# A nanobody on a helical face of an antibiotic biosynthesis monooxygenase

Target, an antibiotic biosynthesis monooxygenase from Micromonosporaceae: MAFIQIIEYQTDQPDAVQALADQMRSESEASGTAPRFTTLVRGKDRDKANSYVTIVEFPTYADAEASNDDPQVQAFAAAMQNLATAPPRFLNLDVIDRYPA
Starting nanobody: QVQLVESGGGLVQAGGSLRLSCAASGSTISSSNGGWYRQAPGKQRELVAAIKSGGRINYADSVKGRFTISRDNAKNTVYLQMNSLKPGDTAVYYCNLLDLDENPPRLYWGQGTQVTVSS

Modelled complex:
Amino acid sequence: MAFIQIIEYQTDQPDAVQALADQMRSESEASGTAPRFTTLVRGKDRDKANSYVTIVEFPTYADAEASNDDPQVQAFAAAMQNLATAPPRFLNLDVIDRYPA
Amino acid sequence: QVQLVESGGGLVQAGGSLRLSCAASGSTISSSNGGWYRQAPGKQRELVAAIKSGGRINYADSVKGRFTISRDNAKNTVYLQMNSLKPGDTAVYYCNLLDLDENPPRLYWGQGTQVTVSS
């Protein structure tokens, strides 16, 4: 069963957050490490100032749990503690329907 | 090539003090955001203290009044003075540096230094 995590965060340094996300991708590509997720989307909330959302999909919940143990993921999450203006909020979803398939 | 080298960790009795150093090369700390983080076994890495390029300082609540972050721009080094240490402060301590002069900005991490506080 596919699993989606939604990460809601607020920052007054969105360019730094984007740079960290790009850096993690570049380092993963250089090492030949495939990401555990199948899809990752980042958006800016149109209705709330300084508010952003990451939507990440994994093939299974077990893949998401394994991702939390990856040193690069842990380092990114730690750095976000200094860039986010409040602790991020998480929604953890089992995918029950998808359209289009 | 940017490198961060942590030092000053070790074994200390509760109530004791340690000073951690994070020496940077290949990047200038005065134009960077620096920070100290810690990770105990089985726990998430957490922010301990941060110092922004403009000098603004932030501490985790659990260390306020006991720990002091500082920097020496001439030595290109960020410090963490840890006083009144408790067994709960036992962790691997990491420094990081967000280099704002790079385009795009880039984050660097040290390899960590162990701090063990015995009762």

Every structure and every ranking described here was predicted by a computer model, and no binding was measured. Residues are numbered sequentially along each chain, not by an antibody scheme.

The site was a mostly greasy face of the target, built from helix residues such as Ala16, Ala19, Leu20, Ala75, Ala78 and Ala79. Polar groups lay around it: Gln13 in a loop, and Gln23, Glu27, Gln74, Gln81 and Asn82 on helices. In the starting nanobody, the third binding loop (CDR3) did much of the work. Its Pro105 packed on Ala19, its Leu107 on Leu20, and its Arg106 formed a salt bridge with Glu27. Lys52, in CDR2, hydrogen-bonded to Gln13. The framework residues Tyr37, Arg45 and Trp109 covered Ala78, while Leu47 rested on Gln81.

Each variant below was compared with the working design, the best found so far. A variant that ranked higher took its place; otherwise its swaps were dropped.

1. The first variant put tyrosine in place of Asn96 and arginine in place of Leu107, both in CDR3. It was expected to be a much weaker binder. Leu107 had packed on the target's Leu20, and its backbone had hydrogen-bonded to Gln23; Asn96 had only grazed Ala79. The model could not place the variant reliably, so its new contacts are unknown. A likely reason is that arginine brought charge to a greasy spot.

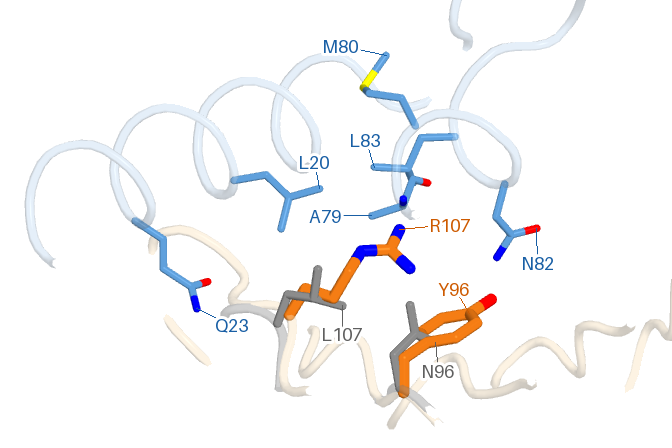
Arginine in place of Leu107 and tyrosine in place of Asn96, laid onto the earlier design's pose, with old side chains gray, new ones orange and target residues including Leu20, Gln23 and Ala79 blue. Throughout, dashed lines are the polar contacts of just the one model drawn; some don't hold up in repeat predictions, and the text doesn't count them.

2. Next came lysine in place of Arg106 and isoleucine in place of Leu107. This variant was a poorer predicted binder, by a clear margin. Arg106 had packed on Gln23 and paired with Glu27, beside Leu107 on Leu20. Lysine kept the positive charge and isoleucine the greasy character, so the known contacts do not explain the drop, and no trustworthy pose was available to help.

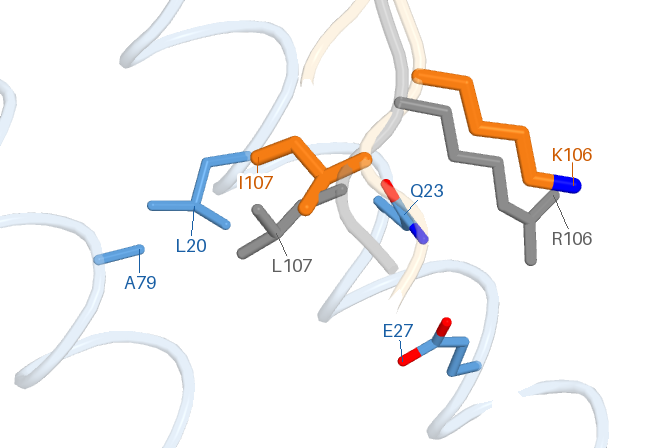
Isoleucine in place of Leu107 and lysine in place of Arg106, with the target's Leu20, Gln23, Glu27 and Ala79.

3. Glutamine in place of Asn96 was combined with glycine in place of Pro105. The variant ranked far lower in silico. Pro105 had packed on the target's Ala19, whereas Asn96 had made only slight contact with Ala79. Glycine has no side chain with which to cover Ala19, which may have contributed, though the variant's own pose was too uncertain to check.

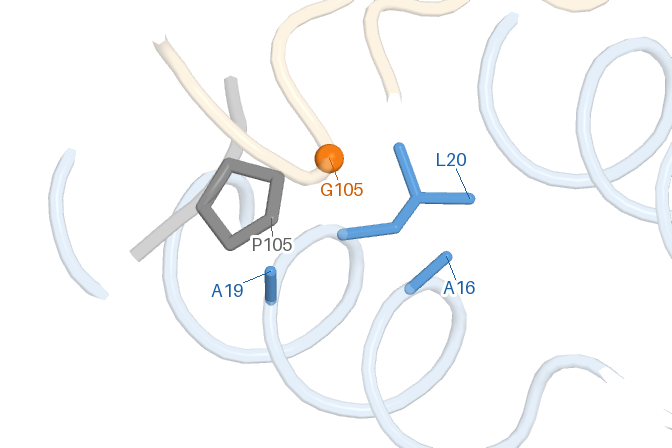
Glycine in place of Pro105, with the target's Ala16, Ala19 and Leu20.

4. Three CDR3 swaps were made together: tyrosine in place of Leu98, valine in place of Pro105 and isoleucine in place of Leu107. The result underperformed the working design heavily in silico. Leu98 had lightly touched Ala16, Leu20 and Leu83, while Pro105 and Leu107 had packed on Ala19 and Leu20. Valine and isoleucine are still greasy, so lost greasiness there is not an obvious cause. The prediction left the new arrangement unresolved.

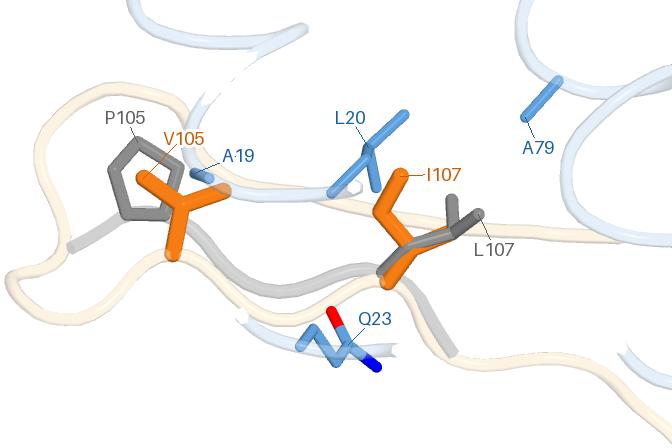
Isoleucine in place of Leu107 and valine in place of Pro105, laid onto the earlier design's pose, with the target's Ala19, Leu20, Gln23 and Ala79.

5. This variant carried leucine in place of Ala50 in CDR2, and leucine in place of Pro104 and alanine in place of Arg106 in CDR3. It was expected to hurt binding, plainly though not drastically. Ala50 and Pro104 had made only marginal contact, with Asn82 and Ala19 respectively. Arg106 had held the salt bridge to Glu27, and uncharged alanine cannot replace it; that is the likeliest reason, although the three swaps were not separated.

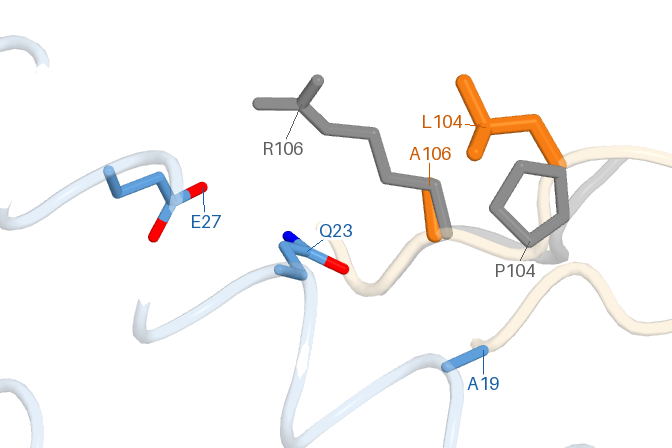
Alanine in place of Arg106 and leucine in place of Pro104, laid onto the earlier design's pose, with the target's Ala19, Gln23 and Glu27.

6. Leucine in place of Lys52, valine in place of Pro104 and phenylalanine in place of Leu107 were tried together. The variant was predicted to bind far more weakly. Lys52 had hydrogen-bonded to the target's Gln13, which leucine's side chain cannot do. Phenylalanine kept position 107 greasy but was bulkier than the leucine that had packed on Leu20. Either change may have mattered.

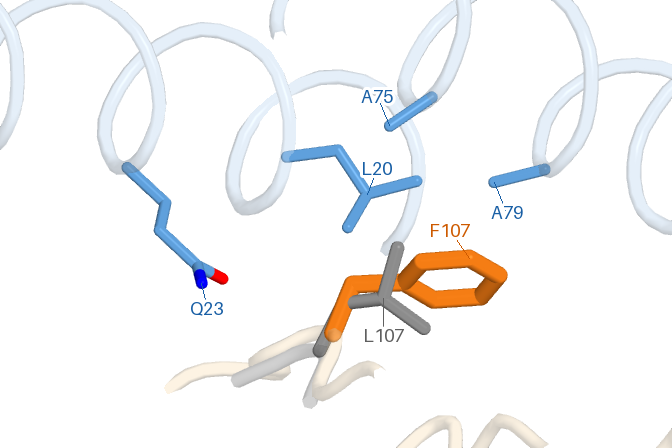
Phenylalanine in place of Leu107, laid onto the earlier design's pose, with the target's Leu20, Gln23, Ala75 and Ala79.

7. Here histidine stood in place of Leu98, asparagine in place of Pro104 and methionine in place of Leu107. The variant ranked far below the working design in silico. Position 98 had faced Ala16, Leu20 and Leu83, all greasy, so the more polar histidine probably suited it poorly. Methionine was a milder change at the residue packed on Leu20. With no dependable pose, their shares cannot be divided.

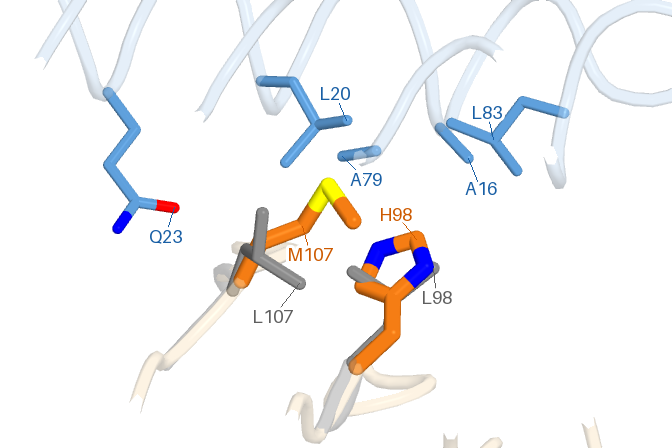
Methionine in place of Leu107 and histidine in place of Leu98, laid onto the earlier design's pose, with the target's Ala16, Leu20, Gln23, Ala79 and Leu83.

8. Isoleucine in place of Leu98 was joined by serine in place of Pro105 and lysine in place of Arg106. Again the variant was a much poorer predicted binder. Isoleucine and lysine preserved the greasy and charged character of their positions. Serine was the sharper departure, putting a small polar side chain where proline had packed on Ala19, and may have been the main cost.

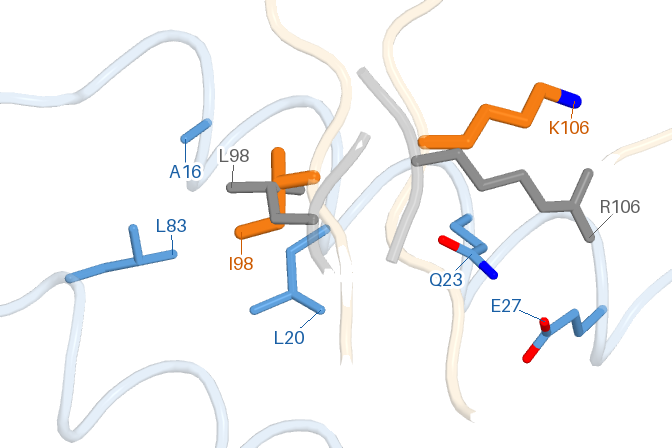
Isoleucine in place of Leu98 and lysine in place of Arg106, with the target's Ala16, Leu20, Gln23, Glu27 and Leu83.

9. Tyrosine in place of Leu98 was combined with histidine in place of both Arg106 and Leu107. The variant was expected to be a weaker binder, by a clear but not extreme margin. Histidine is mostly uncharged at neutral pH, so it was probably a lesser partner for Glu27 than Arg106 had been, and it is more polar than the leucine that had covered Leu20.

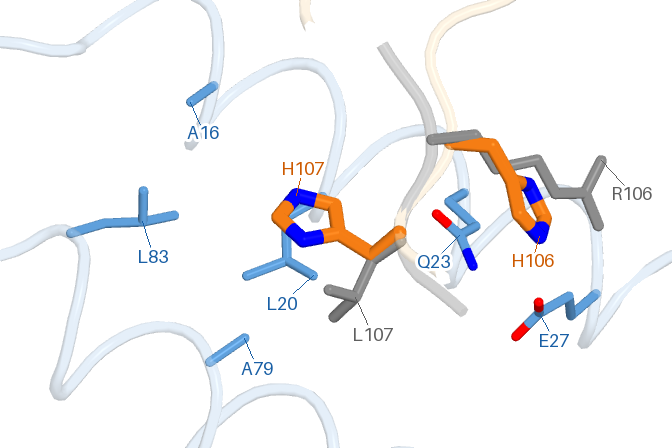
Histidine in place of Leu107 and of Arg106, with the target's Ala16, Leu20, Gln23, Glu27, Ala79 and Leu83.

10. Proline in place of Lys52, tryptophan in place of Leu98 and serine in place of Arg106 made up the next variant. It fell far behind the working design in silico. Proline's side chain cannot make the hydrogen bond Lys52 had made to Gln13, and serine lacks the charge that had paired with Glu27. Losing these polar links is a reasonable explanation, with tryptophan's bulk a further possibility.

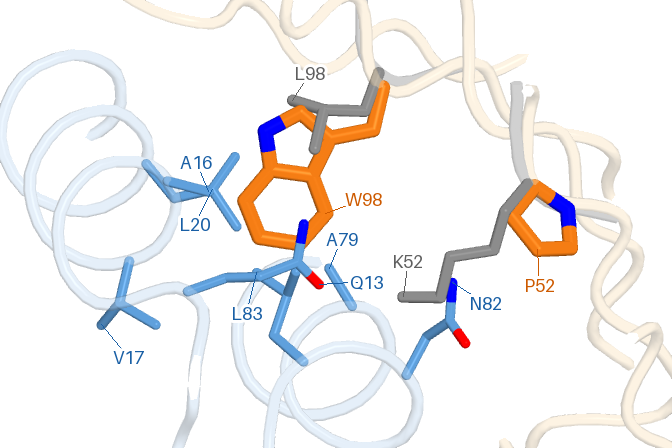
Tryptophan in place of Leu98 and proline in place of Lys52, laid onto the earlier design's pose, with target residues including Gln13, Ala16, Leu20, Asn82 and Leu83.

11. Arginine in place of Lys52 was paired with isoleucine in place of Leu98. This variant was expected to be a much stronger binder, and both swaps entered the working design. The Arg52 side chain hydrogen-bonded to the backbone of the target's Asn82, replacing the lysine's link to Gln13. Ile98 packed on Leu20, Asn82 and Leu83, where leucine had made only light contact. Elsewhere, Asn33 and the backbone of Gly34 gained hydrogen bonds to Asn82, and Pro105 reached Ala16, while Arg45 lost its backbone hydrogen bond to Gln81. The fuller contact around Asn82 probably helped, but the two swaps were not tested apart.

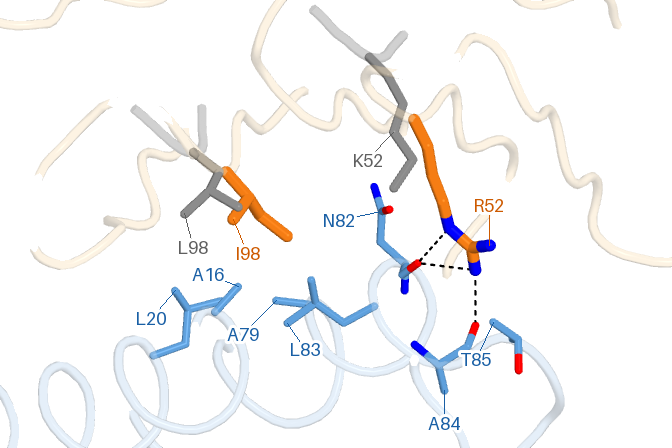
Arginine in place of Lys52 and isoleucine in place of Leu98, with target residues including Leu20, Asn82, Leu83, Ala84 and Thr85.

12. Methionine in place of Gly34, aspartate in place of Gly54 and lysine in place of Asn103 followed. The variant ranked level with the working design in silico, so none was kept. Met34 retained the backbone hydrogen bond to Asn82, and Lys103 made no steady contact. Asp54 lay near the target's Asp12, a like charge, and Asn33 lost its hydrogen bond to Asn82. Neither apparent drawback produced a predicted loss overall.

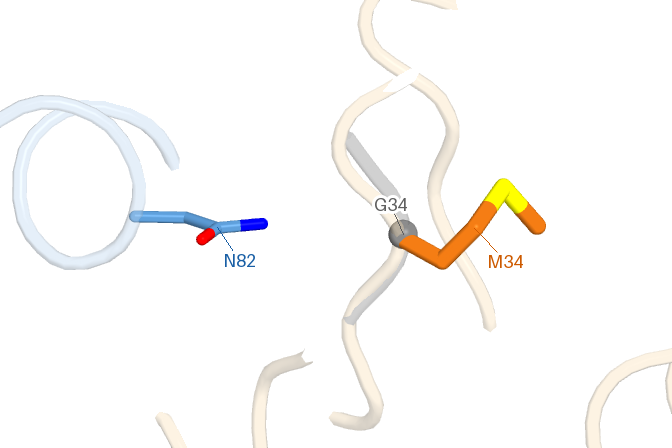
Methionine in place of Gly34, with the target's Asn82.

13. Methionine in place of Asn33, in CDR1, was combined with glutamate in place of Asp101 in CDR3. The variant was expected to bind far more weakly. Asn33 had hydrogen-bonded to Gln13 and Asn82, which methionine's greasy side chain could not readily imitate. Asp101 had touched nothing steadily, and glutamate kept its charge. Whether the lost polar contacts account for so large a drop is uncertain, because the variant's pose was not settled.

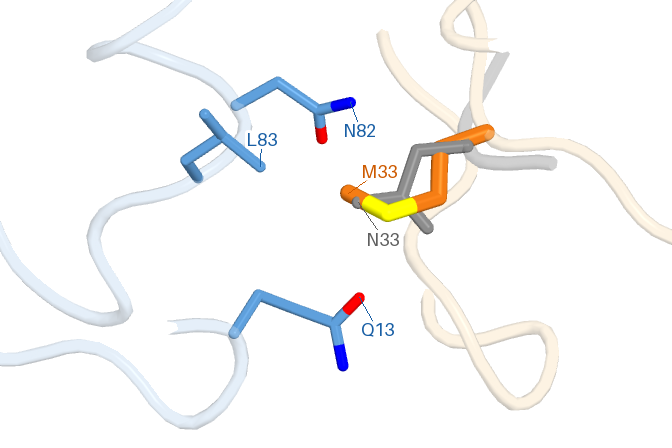
Methionine in place of Asn33, with the target's Gln13, Asn82 and Leu83.

14. The same two swaps, methionine in place of Asn33 and glutamate in place of Asp101, were made again, now with aspartate in place of Gly54. This variant was a clearly better predicted binder, and all three swaps were carried forward. Met33 packed on Asn82 and Leu83, exchanging polar contacts for greasy ones. Leu47 also packed on Asn82, and the backbones of Arg45 and Ile51 hydrogen-bonded to Gln81 and Asn82. Gly34 lost its backbone hydrogen bond to Asn82, and Ile98 its packing there. Only Asp54 separated this variant from the previous one, so it made the difference in that setting. The contacts do not show why, since it again sat near Asp12.

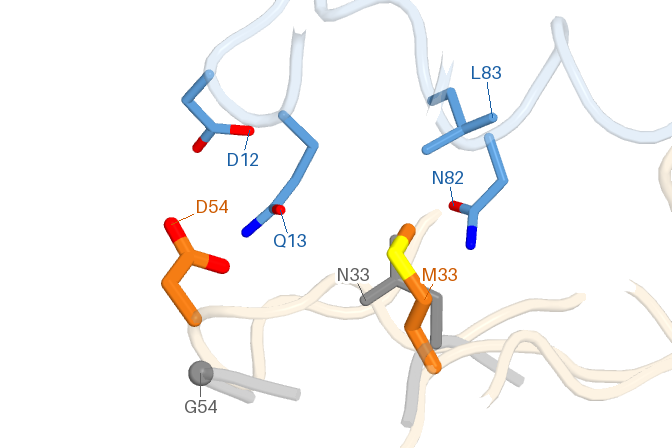
Methionine in place of Asn33 and aspartate in place of Gly54, with the target's Asp12, Gln13, Asn82 and Leu83.

15. Serine was placed at two positions, in place of Arg52 and of Leu100. The variant was predicted to be a much weaker binder. Arg52 now touched Asn82, Ala84 and Thr85 only lightly, while Leu100 packed on Gln13. Serine is much shorter than arginine and smaller than leucine, so reduced reach and cover are plausible causes.

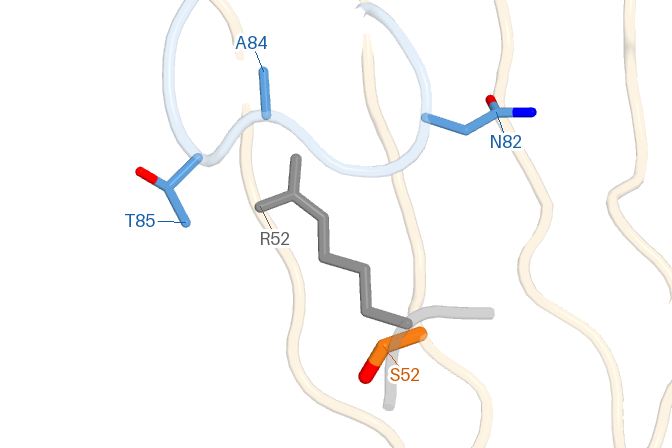
Serine in place of Arg52, with the target's Asn82, Ala84 and Thr85.

16. Lysine in place of Arg52, aspartate in place of Glu101 and alanine in place of Pro105 were combined. The variant ranked far lower in silico. Lysine and aspartate preserved charge, and Glu101 had no steady contact to lose. Pro105 had packed on both Ala16 and Ala19, and the smaller alanine probably covered them less well, though this was not isolated.

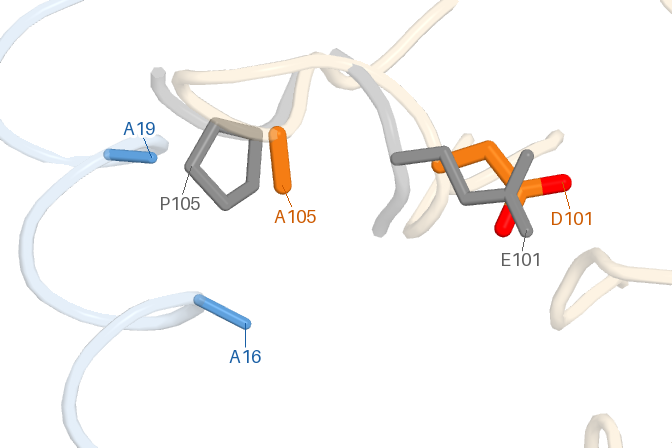
Alanine in place of Pro105 and aspartate in place of Glu101, with the target's Ala16 and Ala19.

17. Lysine again replaced Arg52, this time with serine in place of Leu107. The variant was expected to hurt binding severely. Leu107 had packed on Leu20 and Ala79, and serine, small and polar, was a poor substitute on that greasy patch. This is the likelier cause, since lysine kept the charge at position 52.

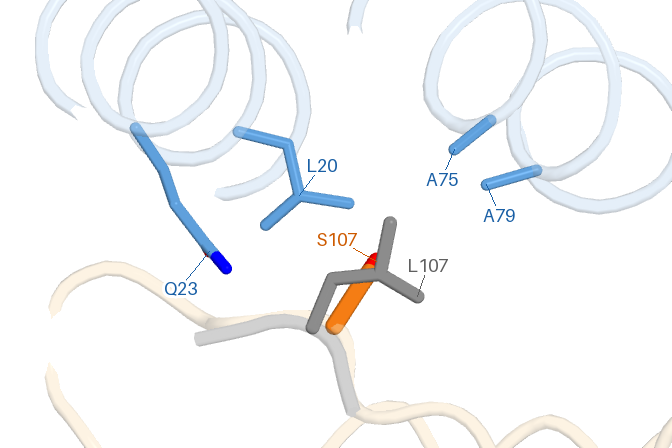
Serine in place of Leu107, laid onto the earlier design's pose, with the target's Leu20, Gln23, Ala75 and Ala79.

18. Phenylalanine in place of Pro105 was tried with glutamine in place of Leu107. The variant underperformed by a wide margin in silico. Phenylalanine is much larger than the proline that had packed on Ala16 and Ala19, and glutamine is polar where leucine had met Leu20 and Ala79. Bulk, polarity or both may have been at fault.

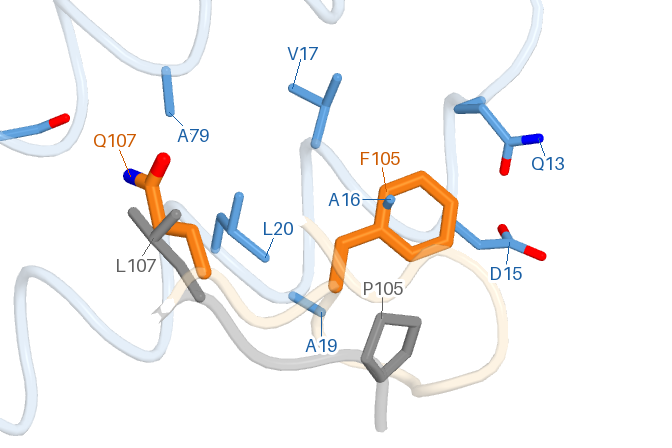
Phenylalanine in place of Pro105 and glutamine in place of Leu107, laid onto the earlier design's pose, with target residues including Ala16, Ala19, Leu20 and Ala79.

19. The last variant had leucine in place of Arg52, valine in place of Leu100 and glycine in place of Arg106. It was a far poorer predicted binder. Glycine has no side chain to pair with Glu27 or pack on Gln23, which probably cost most. Valine was a gentler change at the residue on Gln13, and leucine removed the charge at position 52.

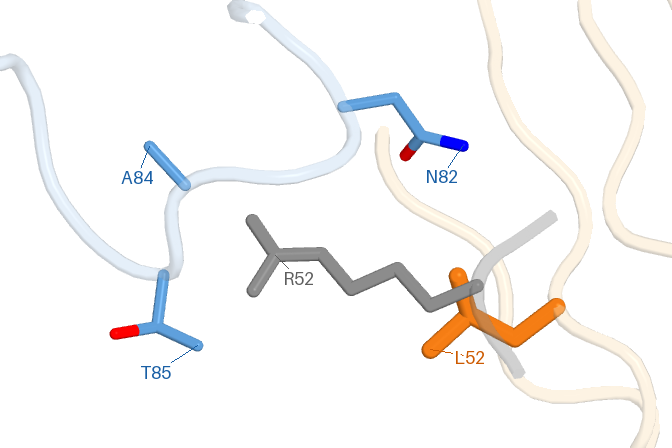
Leucine in place of Arg52, laid onto the earlier design's pose, with the target's Asn82, Ala84 and Thr85.

The working design after variant 14 therefore remained the best. It carried Met33, Arg52, Asp54, Ile98 and Glu101, and was expected to bind far more strongly than the starting nanobody.

Final design: QVQLVESGGGLVQAGGSLRLSCAASGSTISSSMGGWYRQAPGKQRELVAAIRSDGRINYADSVKGRFTISRDNAKNTVYLQMNSLKPGDTAVYYCNLIDLEENPPRLYWGQGTQVTVSS

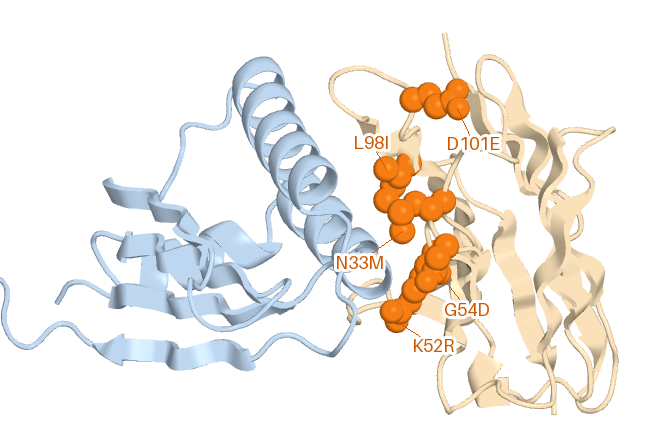
The whole final complex, with the target pale blue, the binder pale orange and the side chains that differ from the start shown as orange spheres.

## What this target wants from a binder

The predictions favor a greasy CDR3 anchored by one positive charge. Leu107 covered Leu20 and Ala79, and every replacement, whether greasy, polar or charged, appeared in a variant that ranked lower. Pro105, on Ala16 and Ala19, showed the same pattern with both smaller and larger residues. Arg106 paired with Glu27, and even lysine appeared only in weaker predicted binders. These swaps always had company, so keeping all three residues is well supported, but the cost of each change is not known.

Position 98 favored a compact greasy side chain facing Leu20 and Leu83. Isoleucine succeeded beside Arg52 but not beside changes at 105 and 106; tyrosine, histidine and tryptophan appeared only in losing combinations. Position 52 favored arginine, near Asn82, though its contact was light in the final model. Leu100, on Gln13, is best kept, with the same caution about combined swaps.

Met33 suited Asn82 and Leu83 only when Asp54 was present, so the two should be treated as a pair. The benefit of Asp54 remains unexplained, given its closeness to Asp12. Framework residues Tyr37, Arg45, Leu47 and Trp109 also contributed contacts, but were never varied.

What the predictions advise against is polar or charged side chains over the Leu20 patch, loss of the positive charge facing Glu27, and several simultaneous changes among positions 105 to 107.